User: What is the target, and where does the antibody Fv sit on it?
Target: MSSILDIRLTNNRLSGELPKNICNYLPYLKALFLDKNMLHGKIPSALSKCKQLQQLNLQFNNLSGAIPKEIGNLTMLKGIYLEYNKLHSEIPHEIANLRI
Starting Fv: VH: QVQLQESGPGLVKPSETLSLTCTVSGGSISSSNYLWGWIRQPPGKGLEWIGSILDPEHTYYNPSLKSRVTISVDTSKNQFSLKMNSMTAADTAVYYCARADLSYDAIISVGPSVSFGYWGQGTLVTVSS VL: QSALTQPPSVSGAPGQRVAISCTGSSANSGYIFIAHWYQQLPRTAPKLLIYGNDKRPSGVPDRFSGSQSGTSASLVITGLQPEDEADYFCQSGDSKINAEVFGTGTKVTVL

Co-folded model of the target and the binder:
């Protein structure tokens, strides 16, 4: 397991899907910036396993499907940026109640 | 001191293509920290968003106009452009280019919700035979 | 329909308070309605007046304020002055069509 705190790959022409197992390898991750790429597929519910996560930026991609309610378990979140994707517009109640 | 200036023809014949350019000074278009937009306003009417571009891979269009609009960027000239095909009298308007800063509010949002803080002076385009 | 509805006009005497509503639907913001406001003086480009419902850019007087409730936003001008006579537009997003949407516009007249 890695002690990496930040992943910042903004604007790197990344394609493919978010890895479901990223939090297994990076359990201490505090910031995940994958914005301005060409990622597709769903946001994995397993992102909730990154319990230290404070900043999640996935804007400007091709992500689809619903926002997982399990993201509401990330009680340290200070910023969530998901606009400019193909996500369903419904924000789960669990996420809408996060204190940011 | 970021400044935006529209340039292009003031008169376009029906069925022809409008081509406008926005020149950006006092800042760089290649920063990927801004959304660059085109907005129009028919005389005496409201504002209509045409489209916006972050970079060539991330371009967004008003669905009502999408079939005939192309927005592009030329980073070497620090410019972005609008092409609109098949112009009609209904397309007569003042055309504005604008820059939006990306929002970093802590509130989750899934739709576009940017504000345009910098605008060009606008250019009137008349569609007339 | 994704239009943002504003009253066509409002008026007030100098020193008075006027309010402008901006009404959308749940589709405009994906449950959290976020509105921005622009002032457009005659024959000029719009200027950003309020962003993120209630924030003022530098240089905008504090007599301009914004608020939001449900799918509606409000711009309030207190201490109305003659130079406030302008058109005012709200703007938000529409997540169903992934688009920016402007309101219908409101003319403020100072009596």
């Amino acid at each position: 397991m890695s002690s990496i705190l930040d992943i910042r790959l903004t604007n790197n022409r990344l394609s493919g899907e978010l890895p479901k197992n990223i939090c297994n390898y990076l359990p201490y991750l505090k910031a995940l910036f994958l914005d301005k790429n060409m990622l597709h597929g769903k946001i994995p519910s397993a992102l909730s396993k990154c319990k230290q996560l404070q900043q999640l930026n996935l804007q400007f991609n091709n992500l689809s499907g619903a926002i997982p309610k399990e993201i509401g378990n990330l009680t340290m979140l200070k910023g969530i940026y998901l606009e400019y994707n193909k996500l369903h517009s419904e924000i789960p109640h669990e996420i809408a109640n996060l204190r940011i | 001191q970021v400044q935006l200036q529209e340039s292009g023809p003031g008169l376009v014949k029906p069925s022809e293509t409008l081509s406008l350019t926005c020149t950006v000074s006092g800042g760089s278009i290649s920063s990927s920290n801004y959304l660059w937009g085109w907005i129009r306003q028919p005389p005496g009417k409201g504002l209509e968003w045409i489209g916006s571009i972050l970079d060539p891979e991330h371009t967004y269009y008003n669905p009502s106009l999408k079939s005939r609009v192309t927005i592009s960027v030329d980073t070497s000239k620090n410019q972005f452009s609008l092409k609109m095909n098949s112009m009609t009298a209904a397309d007569t308007a003042v055309y504005y280019c604008a820059r939006a800063d990306l929002s970093y509010d802590a509130i989750i949002s899934v739709g576009p919700s940017v504000s345009f803080g910098y605008w060009g002076q606008g250019t009137l385009v008349t569609v007339s035979s | 329909q994704s239009a943002l509805t504003q009253p066509p006009s409002v008026s007030g005497a100098p020193g008075q308070r006027v309010a402008i509503s901006c009404t959308g639907s749940s589709a405009n913001s994906g449950y959290i309605f976020i509105a921005h406001w622009y002032q457009q003086l005659p024959r000029t480009a719009p200027k950003l007046l309020i962003y993120g419902n209630d924030k003022r850019p530098s240089g905008v007087p504090d007599r301009f304020s914004g608020s939001q409730s449900g799918t509606s936003a409000s711009l309030v001008i207190t201490g109305l002055q003659p130079e406030d006579e302008a058109d005012y537009f709200c703007q938000s997003g529409d997540s169903k069509i992934n688009a920016e949407v402007f309101g219908t516009g409101t003319k403020v007249t100072v009596l």

Advisor: It is a leucine-rich repeat protein from Citrus unshiu, possibly just one domain. The site spans strands and loops, including target Lys36, Phe60 and the stretch from Ile80 to Tyr84. All structures and binding effects here are computed, not measured. Numbering is sequential along each chain, and residues marked heavy or light are the antibody's.

User: What does heavy p.Ile108Leu + light p.Tyr31Arg do?

Advisor: Predicted binding is essentially unchanged, so the start remains the working design. Heavy Ile108 rests against target Ile80 and Ile95, whereas leucine only grazes Ile91. Light residue 31 goes from leaning on target Ile91 to brushing it and Ser89. These looser contacts carry no evident cost.

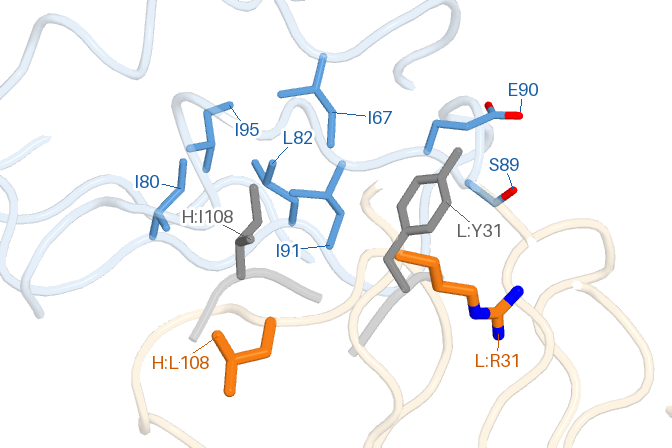
Heavy p.Ile108Leu + light p.Tyr31Arg near target Ile80, Ile91 and Ile95, with old side chains gray, new ones orange and target residues blue. Each close-up shows one of several predicted models, with close polar atoms joined by dashes; the discussion ignores those that don't recur across predictions.

User: And heavy p.Leu54Phe + p.His58Trp?

Advisor: This variant underperforms badly in silico, with no reliable placement on the target. Both original CDR-H2 residues touch target Lys36 and Phe60, and heavy His58 hydrogen-bonds to the backbone of Asn37 and Phe60. Larger rings may not fit there.

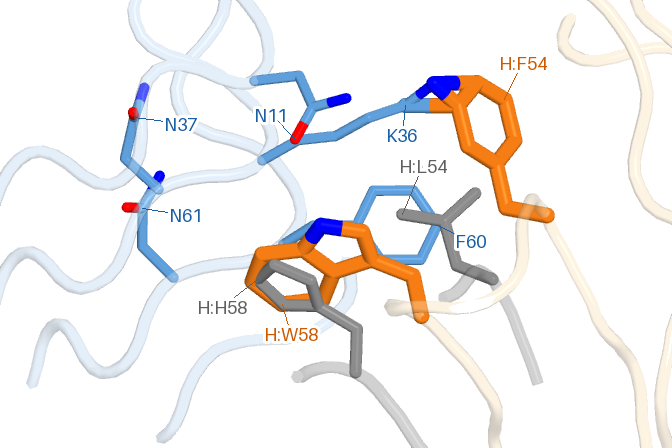
Heavy p.Leu54Phe + p.His58Trp beside target Lys36, Asn37 and Phe60.

User: What about heavy p.Ile107Pro + light p.Ser95Tyr?

Advisor: Predicted binding is improved, and this becomes the working design. Heavy residue 107, previously just skimming target Ile80, now forms a backbone hydrogen bond with it, perhaps because proline stiffens CDR-H3. Light Ser95 hardly reaches target Ser89, but tyrosine bonds to its backbone and covers Leu87 and Ile91. Either substitution could be responsible.

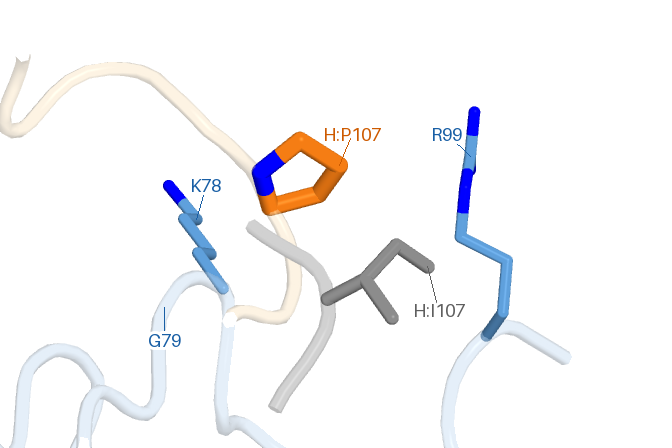
Heavy p.Ile107Pro near target Lys78, Gly79 and Arg99, with the old binder superimposed on the new pose.

User: Next, light p.Tyr31Asn + p.Asn98Met?

Advisor: The predicted effect is negative. Light residue 31 touches target Ala96 either way. Light Asn98 hydrogen-bonds to the backbone of target Tyr84 and Asn85, while methionine merely lies against them, so the lost polar pairing is a plausible cause.

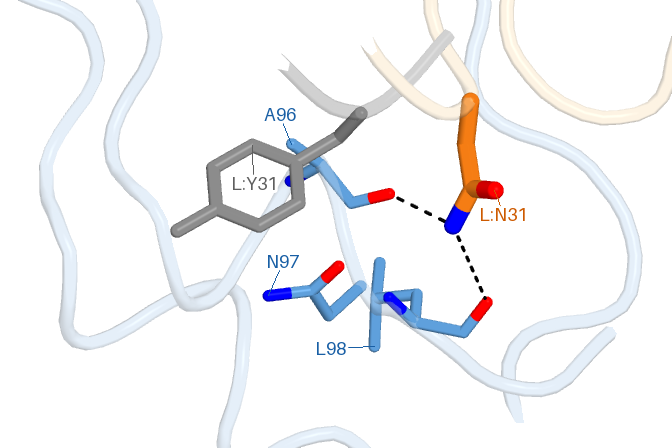
Light p.Tyr31Asn near target Ala96, Asn97 and Leu98, with the old binder superimposed on the new pose.

User: How does heavy p.Gly111Arg + light p.Tyr95Lys fare?

Advisor: It is a poorer predicted binder. Both new residues engage target Glu83, arginine through a backbone hydrogen bond and lysine through a salt bridge. However, heavy Ser109 loses its bond to Glu83, and light Tyr95's cover of target Leu87 and Ile91 disappears. Charge pairing apparently cannot compensate.

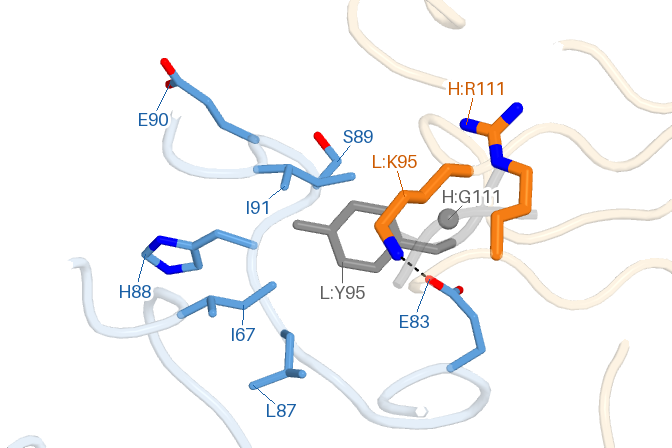
Heavy p.Gly111Arg + light p.Tyr95Lys around target Glu83, Leu87, Ser89 and Ile91.

User: And heavy p.Tyr104Arg + light p.Tyr95Gly?

Advisor: This pair is expected to hurt. Heavy Tyr104 touches target Phe33 and bonds through its backbone to Tyr81, whereas arginine finds no lasting partner. Glycine gives up light Tyr95's contacts with target Leu87 and Ile91. Either missing ring could explain the decline.

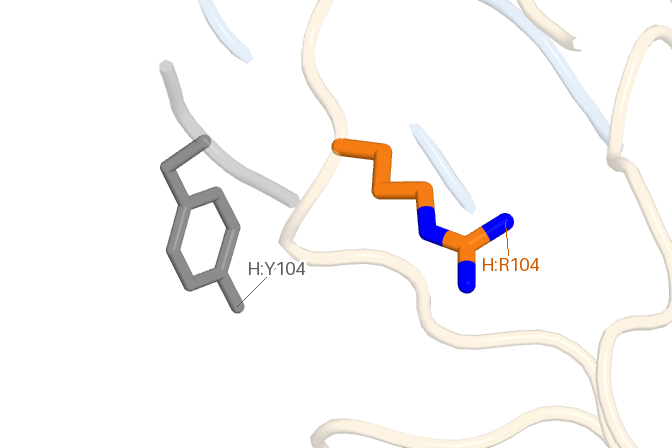
Heavy p.Tyr104Arg, with the old binder superimposed on the new pose and no target residue near enough to draw.

User: What happens with heavy p.Leu35Ile + light p.Tyr95Phe?

Advisor: Predicted binding holds about level, and neither substitution is kept. Heavy residue 35 retains target Phe60 but loses Tyr84. Phenylalanine lacks light Tyr95's hydrogen bond to target Ser89, yet nestles among Ile67, Leu82, Glu83 and Leu87 as CDR-H3's bonds rearrange. The ring may matter more than its hydroxyl.

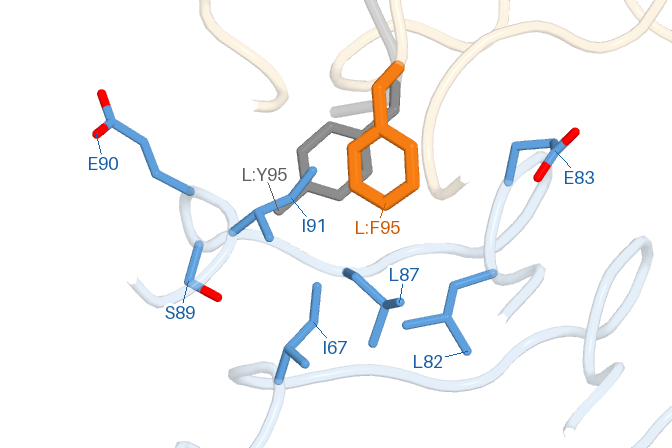
Light p.Tyr95Phe among target Ile67, Leu82, Glu83 and Leu87.

User: What of heavy p.Ile108Gly + light p.Glu100Lys?

Advisor: Predicted binding is sharply reduced, and the complex has no dependable arrangement. Glycine removes the side chain lying against target Ile80, and lysine reverses the charge of a residue hydrogen-bonded to target Tyr84. Their shares cannot be separated.

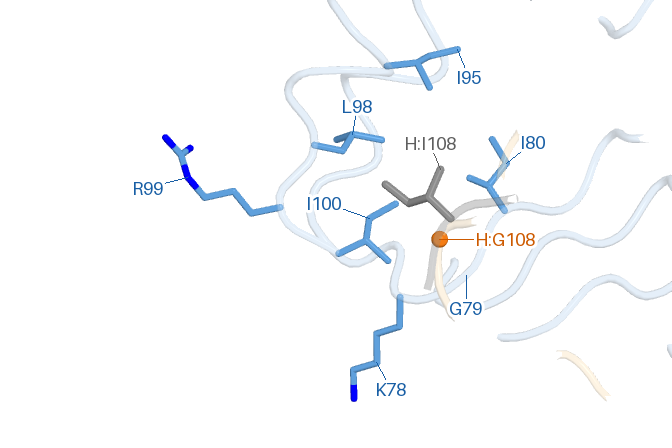
Heavy p.Ile108Gly near target Ile80, Ile95, Leu98 and Ile100.

User: And heavy p.Ser32Pro + p.Gly111Glu?

Advisor: The variant underperforms in silico. Heavy Ser32's backbone hydrogen bond to target Lys36 gives way to glancing contact, possibly because proline restricts the backbone and lacks an amide hydrogen. Heavy residue 111 still only skirts target Glu83, now with a like charge that may repel it.

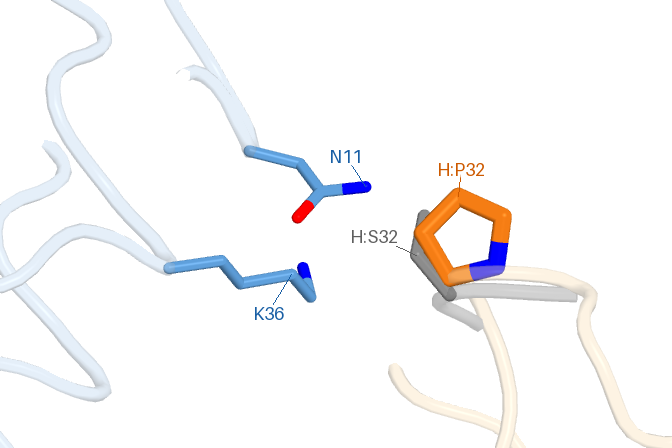
Heavy p.Ser32Pro beside target Asn11 and Lys36.

User: How about heavy p.Val110Tyr + light p.Tyr31Phe?

Advisor: The predicted effect is roughly neutral, so the working design stands. Tyrosine adds target Ile67 and Leu87 to heavy Val110's partners, Leu82 and Ile91. Light residue 31 shifts from target Ala96 to Ile91 and Ile95. Heavy Ala106 loses its backbone bond to target Tyr81, perhaps offsetting the broader contact.

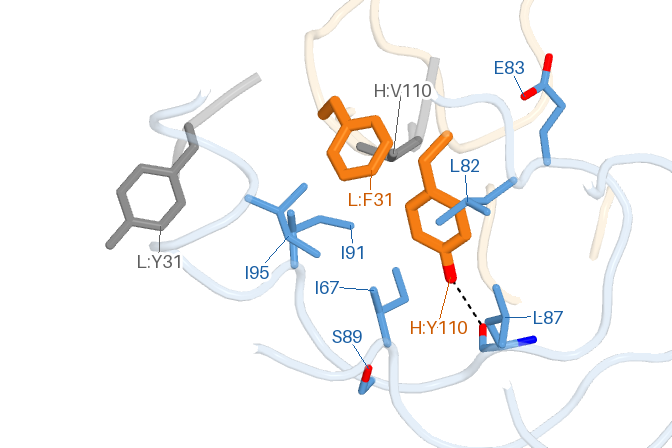
Heavy p.Val110Tyr + light p.Tyr31Phe near target Ile67, Leu82, Ile91 and Ile95.

User: What does heavy p.Ser109Arg + p.Val114Ser do?

Advisor: It outperforms the working design in silico and replaces it. Heavy Arg109 preserves the backbone bonds to target Ile80 and Leu82, and turns serine's hydrogen bond with Glu83 into a salt bridge. Heavy Ser114 hydrogen-bonds to target Tyr84, which valine scarcely touches. Either polar gain may contribute.

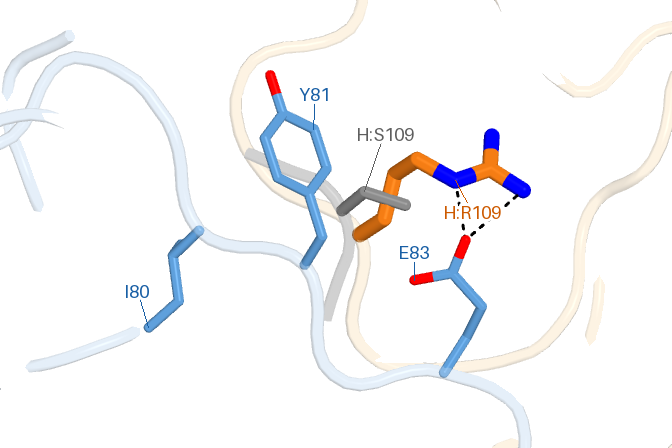
Heavy p.Ser109Arg beside target Ile80, Tyr81 and Glu83.

User: And heavy p.Ile108Met + p.Val110Ser?

Advisor: The predicted effect is strongly negative. Heavy Ile108 contacts target Ile80, Leu98 and Ile100, but methionine keeps only Ile80. Serine abandons heavy Val110's hold on target Ile91. Neighboring backbone bonds to Ile80 also vanish, suggesting that these hydrophobic side chains help seat the loop.

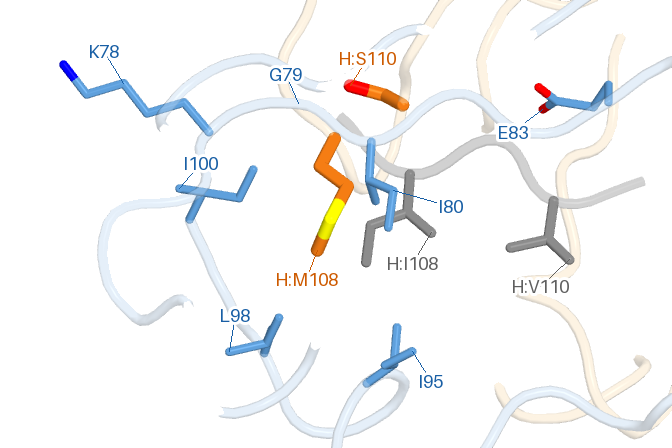
Heavy p.Ile108Met + p.Val110Ser near target Ile80, Glu83, Leu98 and Ile100.

User: What about heavy p.Tyr60Gln + p.Gly111Arg?

Advisor: This is a much poorer predicted binder. Heavy Tyr60 lies against target Phe60 and Tyr84, while glutamine retains only Tyr84. Arginine, like glycine, makes little contact with target Glu83. The lost aromatic contact may matter, though every variant replacing heavy Gly111 also does worse.

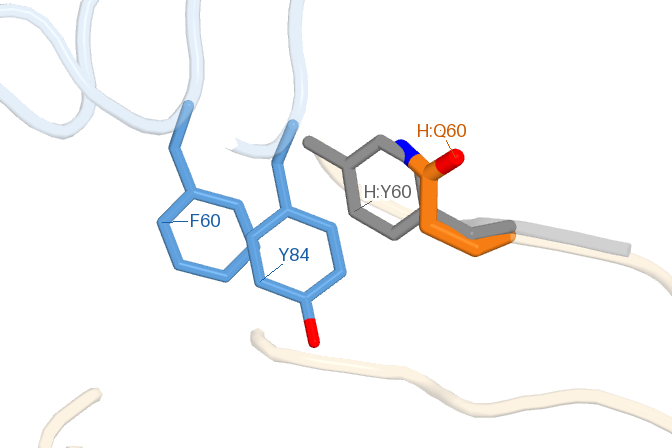
Heavy p.Tyr60Gln beside target Phe60 and Tyr84.

User: And heavy p.Ala106Val + p.Val110Ile?

Advisor: These are expected to help, and both enter the working design. Heavy Val106 forms a backbone hydrogen bond to target Tyr81, which alanine only brushes. Heavy Ile110 keeps target Ile91, adds Leu82 and pairs with Glu83's backbone. Slightly larger branched side chains may settle the loop along the target.

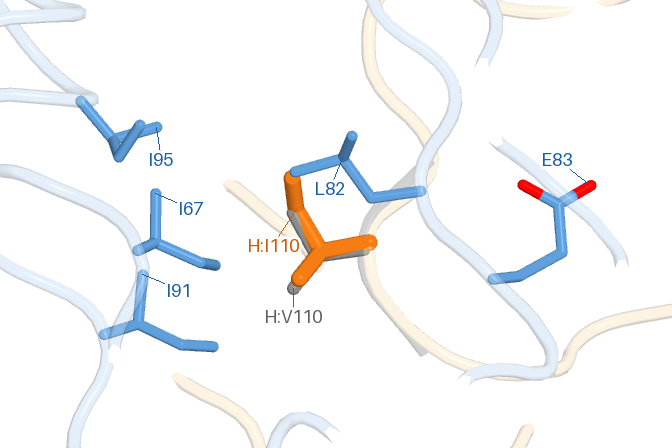
Heavy p.Val110Ile among target Leu82, Glu83 and Ile91.

User: How does heavy p.Tyr104Trp + p.Arg109Tyr fare?

Advisor: Predicted binding is reduced. Tryptophan touches target Asn57 and Gln59 but gives up heavy Tyr104's hydrogen bond to Asn57 and contact with Tyr81. Heavy Tyr109 keeps the backbone bonds to target Ile80 and Leu82, but offers no positive charge beside Glu83. Either loss could count.

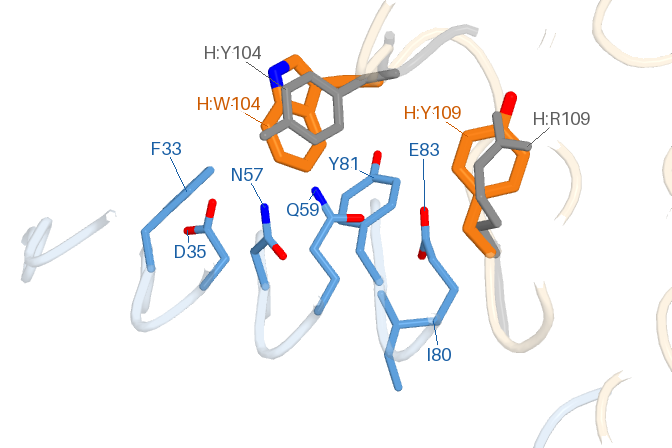
Heavy p.Tyr104Trp + p.Arg109Tyr near target Asn57, Gln59, Tyr81 and Glu83.

User: Which design is best overall?

Advisor: The one carrying heavy p.Ala106Val + p.Ile107Pro + p.Ser109Arg + p.Val110Ile + p.Val114Ser + light p.Ser95Tyr. It is a far better predicted binder than the start, with a confidently modelled interface.
Final Fv: VH: QVQLQESGPGLVKPSETLSLTCTVSGGSISSSNYLWGWIRQPPGKGLEWIGSILDPEHTYYNPSLKSRVTISVDTSKNQFSLKMNSMTAADTAVYYCARADLSYDVPIRIGPSSSFGYWGQGTLVTVSS VL: QSALTQPPSVSGAPGQRVAISCTGSSANSGYIFIAHWYQQLPRTAPKLLIYGNDKRPSGVPDRFSGSQSGTSASLVITGLQPEDEADYFCQSGDYKINAEVFGTGTKVTVL

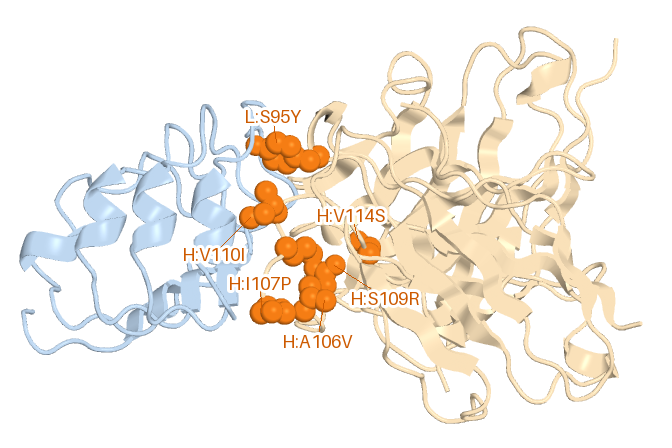
The whole final complex, with the target pale blue, the binder pale orange and side chains differing from the start as orange spheres.

User: So what does this target want from a binder?

Advisor: The predictions favor a CDR-H3 whose backbone pairs with the target from Ile80 to Glu83, with heavy Val106 and Pro107 leading into it. They favor hydrophobic side chains at heavy 108 and 110, facing target Ile80, Leu82 and Ile91, arginine at heavy 109 beside target Glu83, and an aromatic ring at light 95 over target Leu87. Heavy Leu54, His58 and Tyr60 surround target Phe60, while heavy Tyr104, light Asn98 and light Glu100 supply hydrogen bonds.

They disfavor larger rings at heavy 54 and 58, charges at heavy 111, and stripping the hydrophobic side chains from heavy 108, heavy 110 or light 95. Since every variant combines substitutions, each single-position preference remains an inference.